Engineer: The target is ribosomal RNA large subunit methyltransferase H from a Gammaproteobacteria bacterium: MLKLEIISIGTAYPAWIKDALSEYQKRLGNQCKLSLKEIPIVKNNKKGNSSEKKLEEGNRIESFIDRSSYIVAMDQKGSQWTSESLAKKLVAWSLSKSKFQFLIGGPEGLSSAVLDRSDIIWSLSKLTLPHALARLVLLEQLYRAFMINNKHPYHR

The starting nanobody, numbered sequentially, is: QVQLVESGGGLVQPGGSLRLSCAASGSILRLGTVGWYRQAPGEQRESVASMTPRGSANYADSVKGRFTISRDNAKNTVALQMNSLKPEDTAVYYCHARDFQSEDIPDYWGQGTQVTVSS

Predicted starting complex, target first:
Amino acid sequence: MLKLEIISIGTAYPAWIKDALSEYQKRLGNQCKLSLKEIPIVKNNKKGNSSEKKLEEGNRIESFIDRSSYIVAMDQKGSQWTSESLAKKLVAWSLSKSKFQFLIGGPEGLSSAVLDRSDIIWSLSKLTLPHALARLVLLEQLYRAFMINNKHPYHR
Amino acid sequence: QVQLVESGGGLVQPGGSLRLSCAASGSILRLGTVGWYRQAPGEQRESVASMTPRGSANYADSVKGRFTISRDNAKNTVALQMNSLKPEDTAVYYCHARDFQSEDIPDYWGQGTQVTVSS
């Protein structure tokens, strides 16, 4: 069974986001071993320097990256894919790696160091998404990809 | 267009070593996952080793500890260092790359290089 881990910056979410995340964890539980790793936003750095905050958040993310995992960075500058292409990628990735880690940065985005250490950079949308919503969209697309591969009518 | 060309195959005694090299006519970094497959006569092609763009390697159980995959981005090459070779390692070895950035996920294959382990 594939292991999927979502590593993201931020722990404070509205209740409707938490409820939705719980629903997707339930749905995905039959398809993979899903883990959500939430990293607190950097505090007490009151310099107003987004580059320093981004770097510190990146360092924290890097500490959770497994050496044997396939690393997917979520960034608006990444490649965009159809749901069908993602489904194909998921199958092809699983031929060589059993664990995948998806990285979602905080409000300042992912640092260049994290992006350089990733295997692929994926953009969910050209539109700007709040990071909490981006996490939900990621989970929906992963679930849809599994349903495509199972030939389930969830995806038309 | 990507072309992969292998070199370094040959005849070697059991226990010996060989280093295979694969030169790419495009950027290896843009190809995504690169690696080596092998095929013995009458058998199916099997994965030997692979490496993701960030350098994360994966090996078949039969070669772990004996083979090492490496990538040289400056020379645009991928290498397979094969140590402690056994007769069962005899096969045609193929360089392989898969482009996960592309919508279609194309595969690229070299023509192969023969490795023979015999006394």

Analyst: All structures and binding outcomes here are predictions, with no measurements behind them.

Engineer: What does L31→F/S56→Y do to the nanobody? L31 in CDR1 has no steady contact, while S56 in CDR2 hydrogen-bonds to target K97 and the R67 backbone.

Analyst: Predicted binding is much weaker, with no reliable pose. Tyrosine cannot place its hydroxyl where serine does, but either mutation could be responsible.

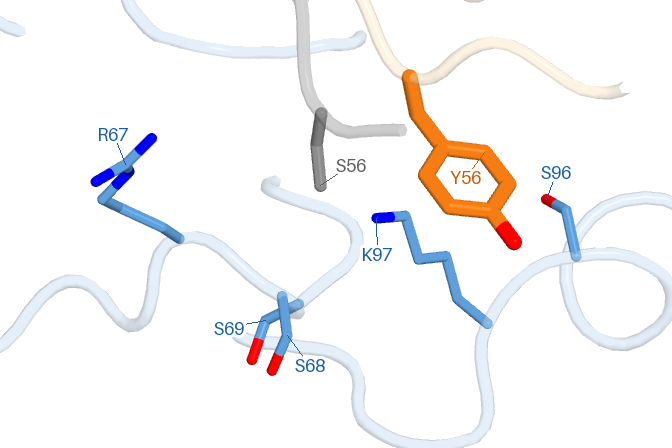
S56→Y near target R67, S68 and K97, with the old side chain gray, the new one orange and target residues blue. These views use one predicted model apiece and draw its polar contacts as dashes; the text counts only contacts that most of the models share.

Engineer: What about S56→Y/N58→K/S102→P? Besides the S56 bonds, N58 hydrogen-bonds to the target's S96 backbone, and the backbone of S102 in CDR3 bonds to target K89.

Analyst: This mutant underperforms badly in silico and finds no settled position. Proline lacks an amide hydrogen and restricts the backbone, which may disturb the K89 bond.

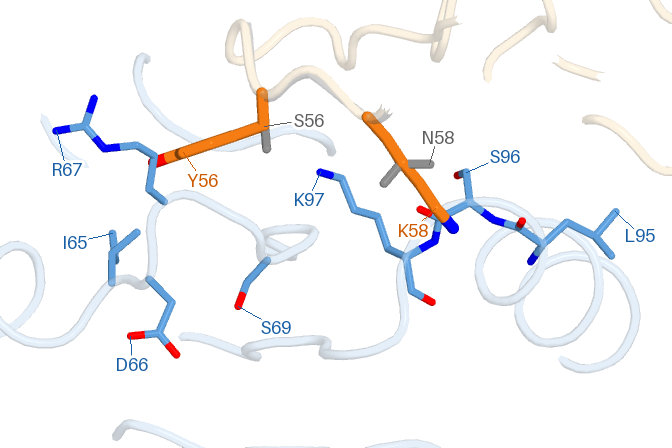
S56→Y and N58→K near target R67, S96 and K97.

Engineer: And T52→R/R54→Q in CDR2? T52 touches target Y70 and hydrogen-bonds to D119. R54 forms a salt bridge with that aspartate and bonds to the target backbone at D66, R67 and S69.

Analyst: The pair is computed to be highly unfavorable, and its placement is uncertain. Glutamine lacks arginine's charge and reach, and an arginine at 52 apparently cannot compensate.

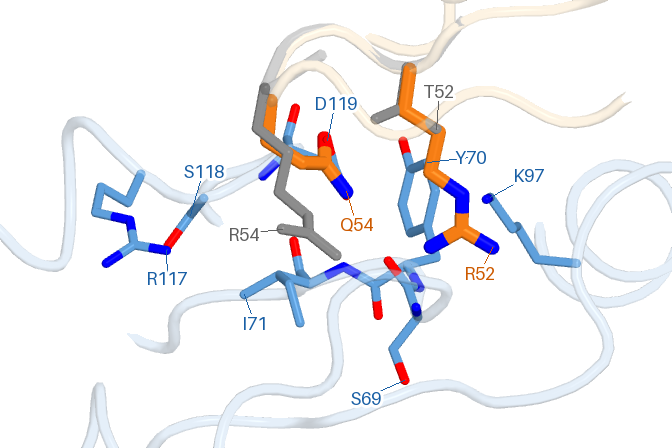
T52→R and R54→Q near target S69, Y70 and D119.

Engineer: Next is L31→F/G32→F/S56→Y. Neither L31 nor G32 steadily touches the target, and S56 has its bonds to target R67 and K97.

Analyst: Predicted binding is stronger, and this becomes the baseline. F31 rests against target I121, and Y56 lies along R67, S68 and K97. The binder's R30 gains hydrogen bonds to the target backbone at L115, D116 and S118, while its A57 and N58 lose theirs. Only G32→F separates this from the first mutant, so it makes the difference in this setting. F32 has no steady contact and may instead shape CDR1.

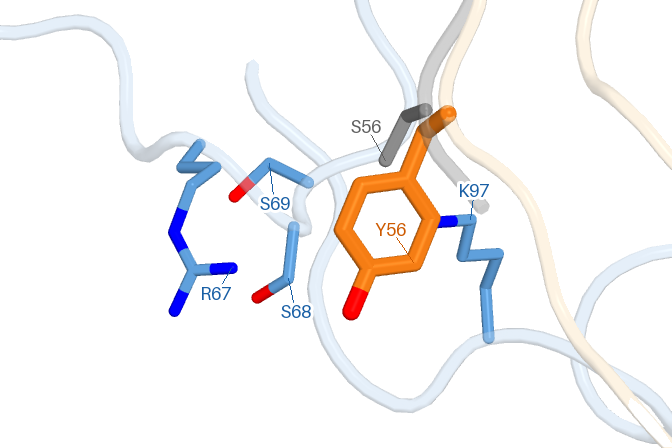
S56→Y beside target R67, S68, S69 and K97.

Engineer: From that baseline, how does T33→I/S102→P fare? T33 in CDR1 makes no lasting contact, and S102 has its backbone bond to target K89.

Analyst: It falls far short in silico, without a dependable pose. Proline may again disrupt CDR3, though losing the T33 hydroxyl could also matter.

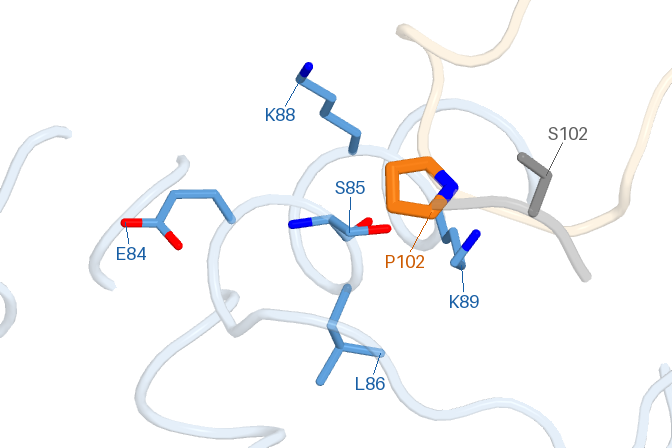
S102→P near target S85, K88 and K89.

Engineer: Consider P53→I/Y56→G/I105→P. P53 sits against target D119, Y56 against R67, S68 and K97, and I105 against K88 and K89.

Analyst: Predicted binding is far weaker, and no clear arrangement emerges. Glycine strips away the aromatic surface, while removing one proline and adding another could reshape both CDR2 and CDR3.

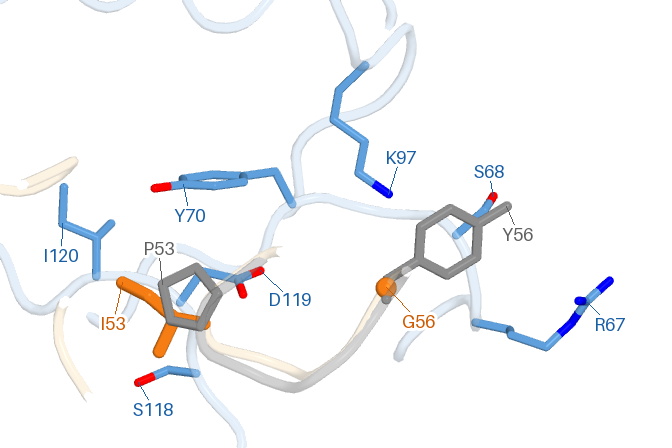
P53→I and Y56→G near target R67, S68 and D119.

Engineer: What happens with F31→T/T52→L/N58→P? F31 touches target I121, T52 meets Y70 and bonds to D119, and N58 now only grazes S96 and K97.

Analyst: The computed effect is strongly unfavorable, with the pose in doubt. Leucine has no hydroxyl for target D119 and threonine offers I121 less nonpolar surface, so there are several plausible costs.

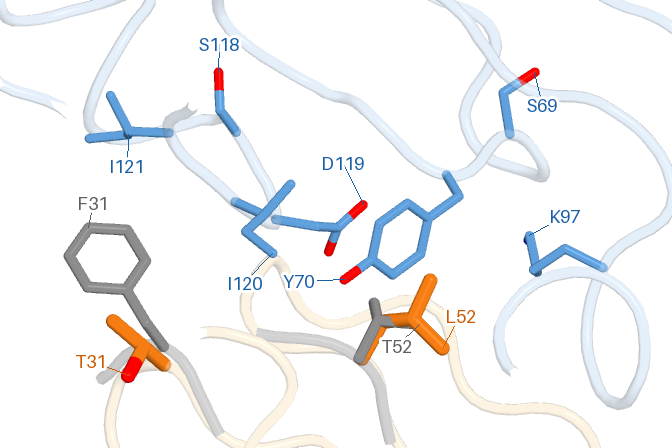
F31→T and T52→L near target Y70, D119 and I121.

Engineer: And R30→L/F31→L/R54→H? R30 bonds to the target backbone at L115, D116 and S118, F31 touches I121, and R54 holds D119 and the loop around R67.

Analyst: This one underperforms heavily in silico, and its docking is unresolved. Arginine can donate hydrogen bonds to several carbonyls at once. Leucine's side chain donates none and histidine is shorter and mostly neutral, so both networks probably suffer.

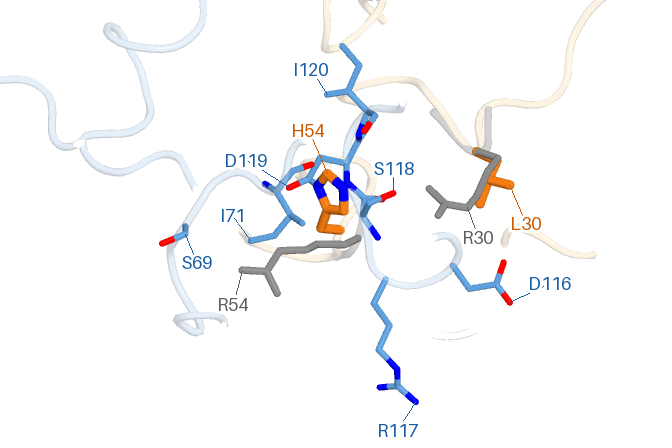
R30→L and R54→H near target S69, D116, S118 and D119.

Engineer: How about S102→P/P106→L, both in CDR3? S102 bonds to target K89 through its backbone, and P106 has no steady partner.

Analyst: Predicted binding is much weaker, with no trustworthy pose. Proline at 102 is a recurring suspect, but the leucine's own effect cannot be separated.

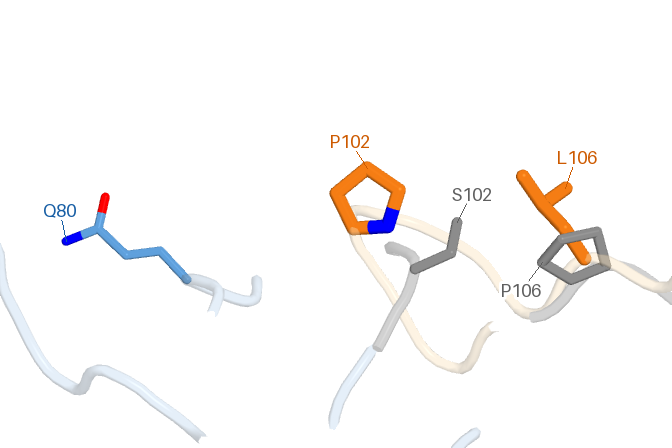
S102→P and P106→L with target Q80.

Engineer: Take F31→Y/R54→Y/Q101→I. F31 touches target I121 and R54 pairs with D119. Q101 lies against target I120 and hydrogen-bonds to S79, W81 and I121.

Analyst: These are computed to be very unfavorable together, leaving the binding mode uncertain. Tyrosine cannot form the salt bridge, and isoleucine lacks glutamine's amide, so lost polar contacts are a likely cause.

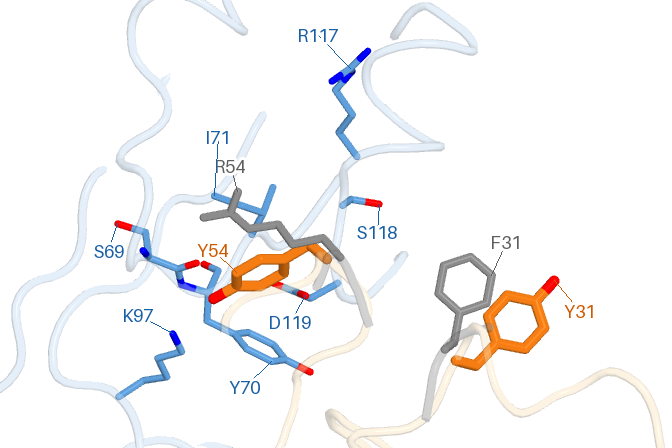
F31→Y and R54→Y near target S69, Y70 and D119.

Engineer: What of N58→K/S102→P? N58 brushes target S96 and K97, and S102 has the backbone bond to K89.

Analyst: It trails the baseline by a wide margin in silico and has no convincing pose. Four mutants with proline at 102 now share this result, suggesting the loop tolerates it poorly, although it never appears alone.

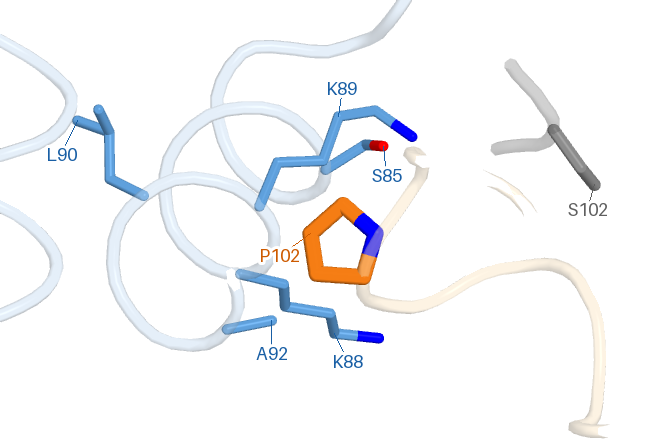
S102→P near target K88, K89 and A92.

Engineer: Then T33→I/N58→K? T33 has no regular contact, and N58 only skims target S96 and K97.

Analyst: Predicted binding is again far weaker, with no firm placement. The old contacts do not explain this, since neither residue does much directly.

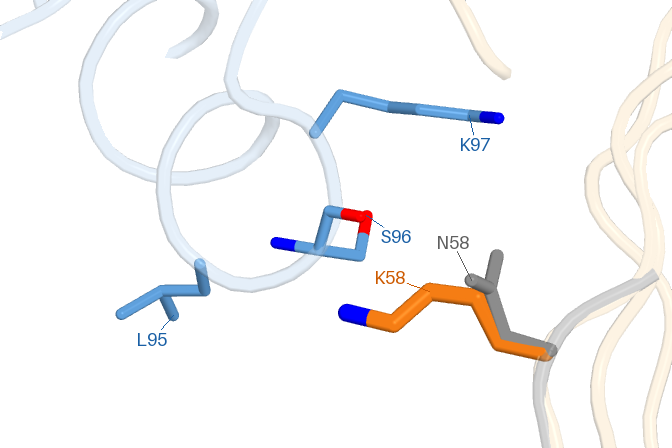
N58→K near target L95, S96 and K97.

Engineer: What does P53→S/Y56→S do? P53 leans on target D119, and Y56 covers R67, S68 and K97.

Analyst: It underperforms in silico, though less severely. S53 hydrogen-bonds to the target's D119 backbone and S56 regains its original bonds, but the binder's Q101 loses bonds to target S79 and I121. Proline's rigidity or tyrosine's broad surface may be worth more than the added polar contacts.

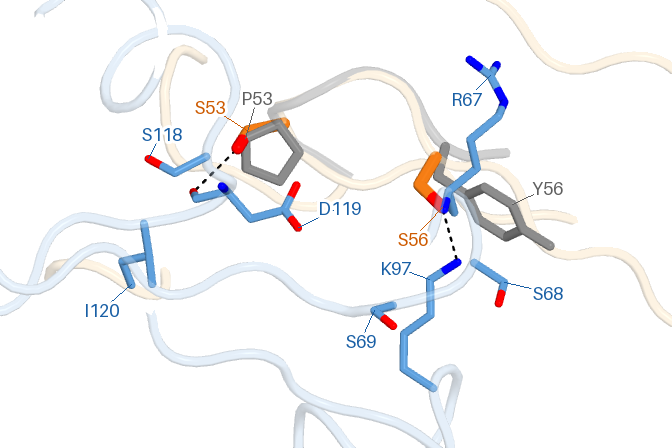
P53→S and Y56→S near target R67, K97 and D119.

Engineer: Next comes R30→S/R54→S/E103→R. The arginines grip target backbone and D119, while E103 in CDR3 hydrogen-bonds to target T82 and S85.

Analyst: The combination is computed to be highly unfavorable and yields no credible pose. Serine is probably too short to replace either arginine, and the charge reversal puts a cation near target K88 and K89.

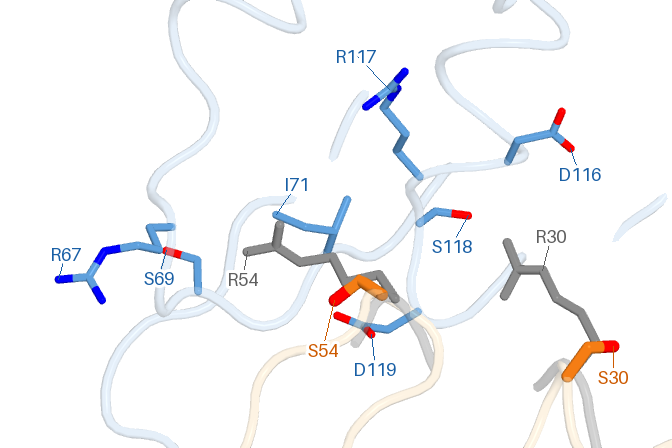
R30→S and R54→S near target S69, D116, S118 and D119.

Engineer: And Y56→S/F100→Y/E103→S? Y56 lies along target R67, S68 and K97. F100 in CDR3 contacts target A92 and W93, with a backbone bond to K89, and E103 bonds to T82 and S85.

Analyst: Predicted binding is much weaker, and the pose is unclear. Serine at 56 still allows a pose in the P53→S mutant, so suspicion leans toward the added hydroxyl at 100 or the lost carboxylate at 103.

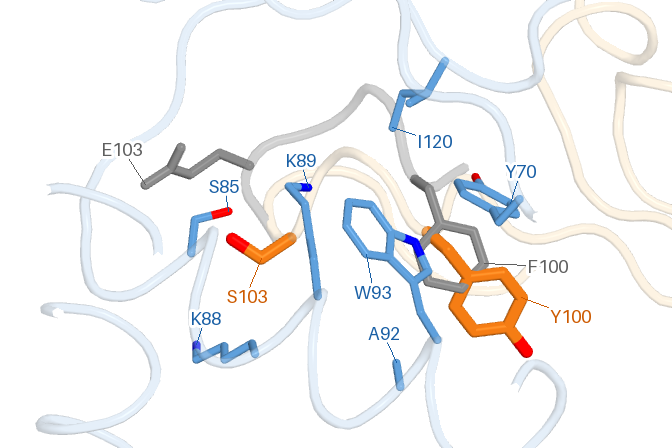
F100→Y and E103→S near target S85, A92 and W93.

Engineer: How does F100→Y/S102→E compare? F100 touches target A92 and W93, and both binder residues bond to K89 through their backbones.

Analyst: It underperforms sharply in silico. Y100 and E102 keep those same contacts, which therefore do not explain the drop. A hydroxyl may be costly in that nonpolar patch, but the glutamate could equally be responsible.

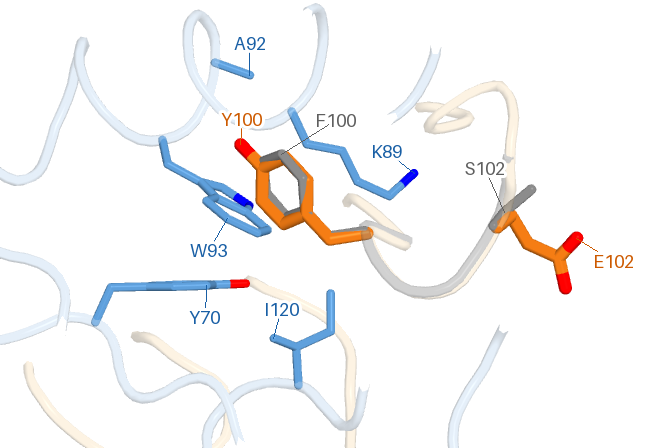
F100→Y and S102→E near target K89, A92 and W93.

Engineer: What about N58→K/F100→M? N58 lightly touches target S96 and K97, and the F100 ring meets A92 and W93.

Analyst: The computed result is very unfavorable, without a well-defined pose. Flexible methionine may fit against target W93 less well than a flat ring, though this pair does not isolate it.

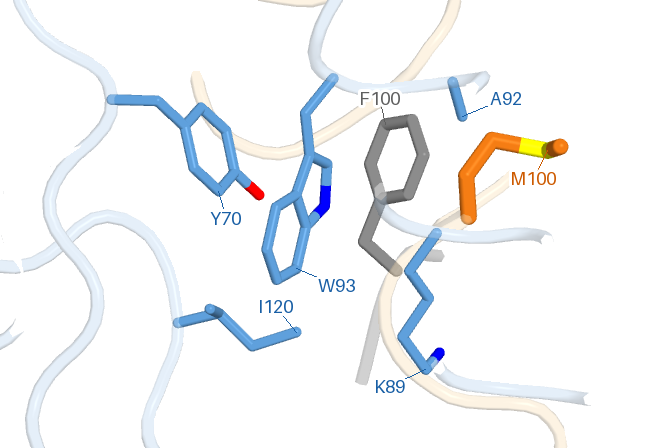
F100→M near target Y70, A92 and W93.

Engineer: And N58→K/P106→L? N58 has only its glancing contact with target S96 and K97, and P106 has no steady one.

Analyst: Predicted binding is much stronger, making this the baseline. K58 reaches target S98 with a hydrogen bond. The binder's T33 now bonds to target Y70, and its F100 gains contact with Y70 and I120. L106 has no steady contact, so it may act by letting CDR3 settle differently. Both mutations also occur in much poorer mutants and neither appears alone, so the credit belongs to the pair.

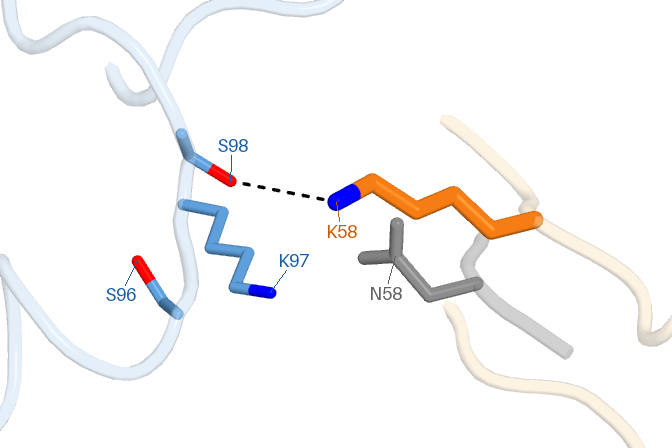
N58→K beside target S96, K97 and S98.

Engineer: Which design is best overall?

Analyst: The one carrying L31→F/G32→F/S56→Y/N58→K/P106→L, which far outperforms the start in silico and has a confidently predicted interface: QVQLVESGGGLVQPGGSLRLSCAASGSILRFFTVGWYRQAPGEQRESVASMTPRGYAKYADSVKGRFTISRDNAKNTVALQMNSLKPEDTAVYYCHARDFQSEDILDYWGQGTQVTVSS

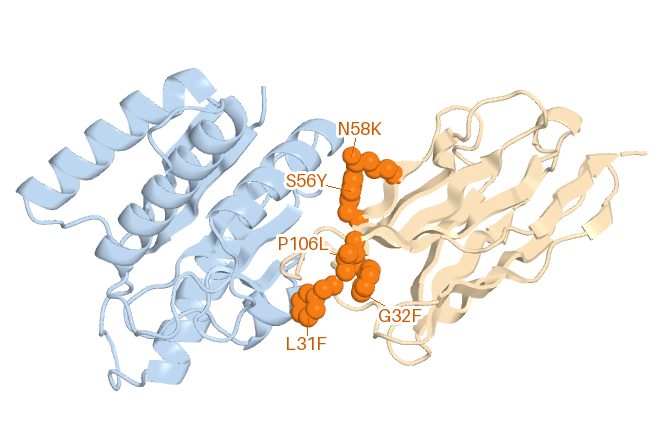
The final complex, with the target pale blue, the binder pale orange and side chains that differ from the start as orange spheres.

Engineer: What does this target want from a binder?

Analyst: The predictions favor arginines at binder positions 30 and 54, where long hydrogen-bond donors reach target backbone and R54 pairs with target D119. They favor small hydroxyl side chains at 33 and 52 for target Y70 and D119, proline at 53, and lysine at 58 for target S98.

Aromatic rings suit three binder sites: F31 against target I121, Y56 along R67 and S68, and F100 among Y70, W93 and I120. In CDR3, Q101 and E103 supply polar bonds around target S79 to S85, while S102 and I105 meet the K88 and K89 region. Binder F32 and L106 accompany the gains without steady contacts, so loop shape probably counts too.

The predictions argue against replacing either arginine, putting proline at 102, isoleucine at 33, or tyrosine or methionine at 100. Each of those comes bundled with other mutations, so these cautions are inferences.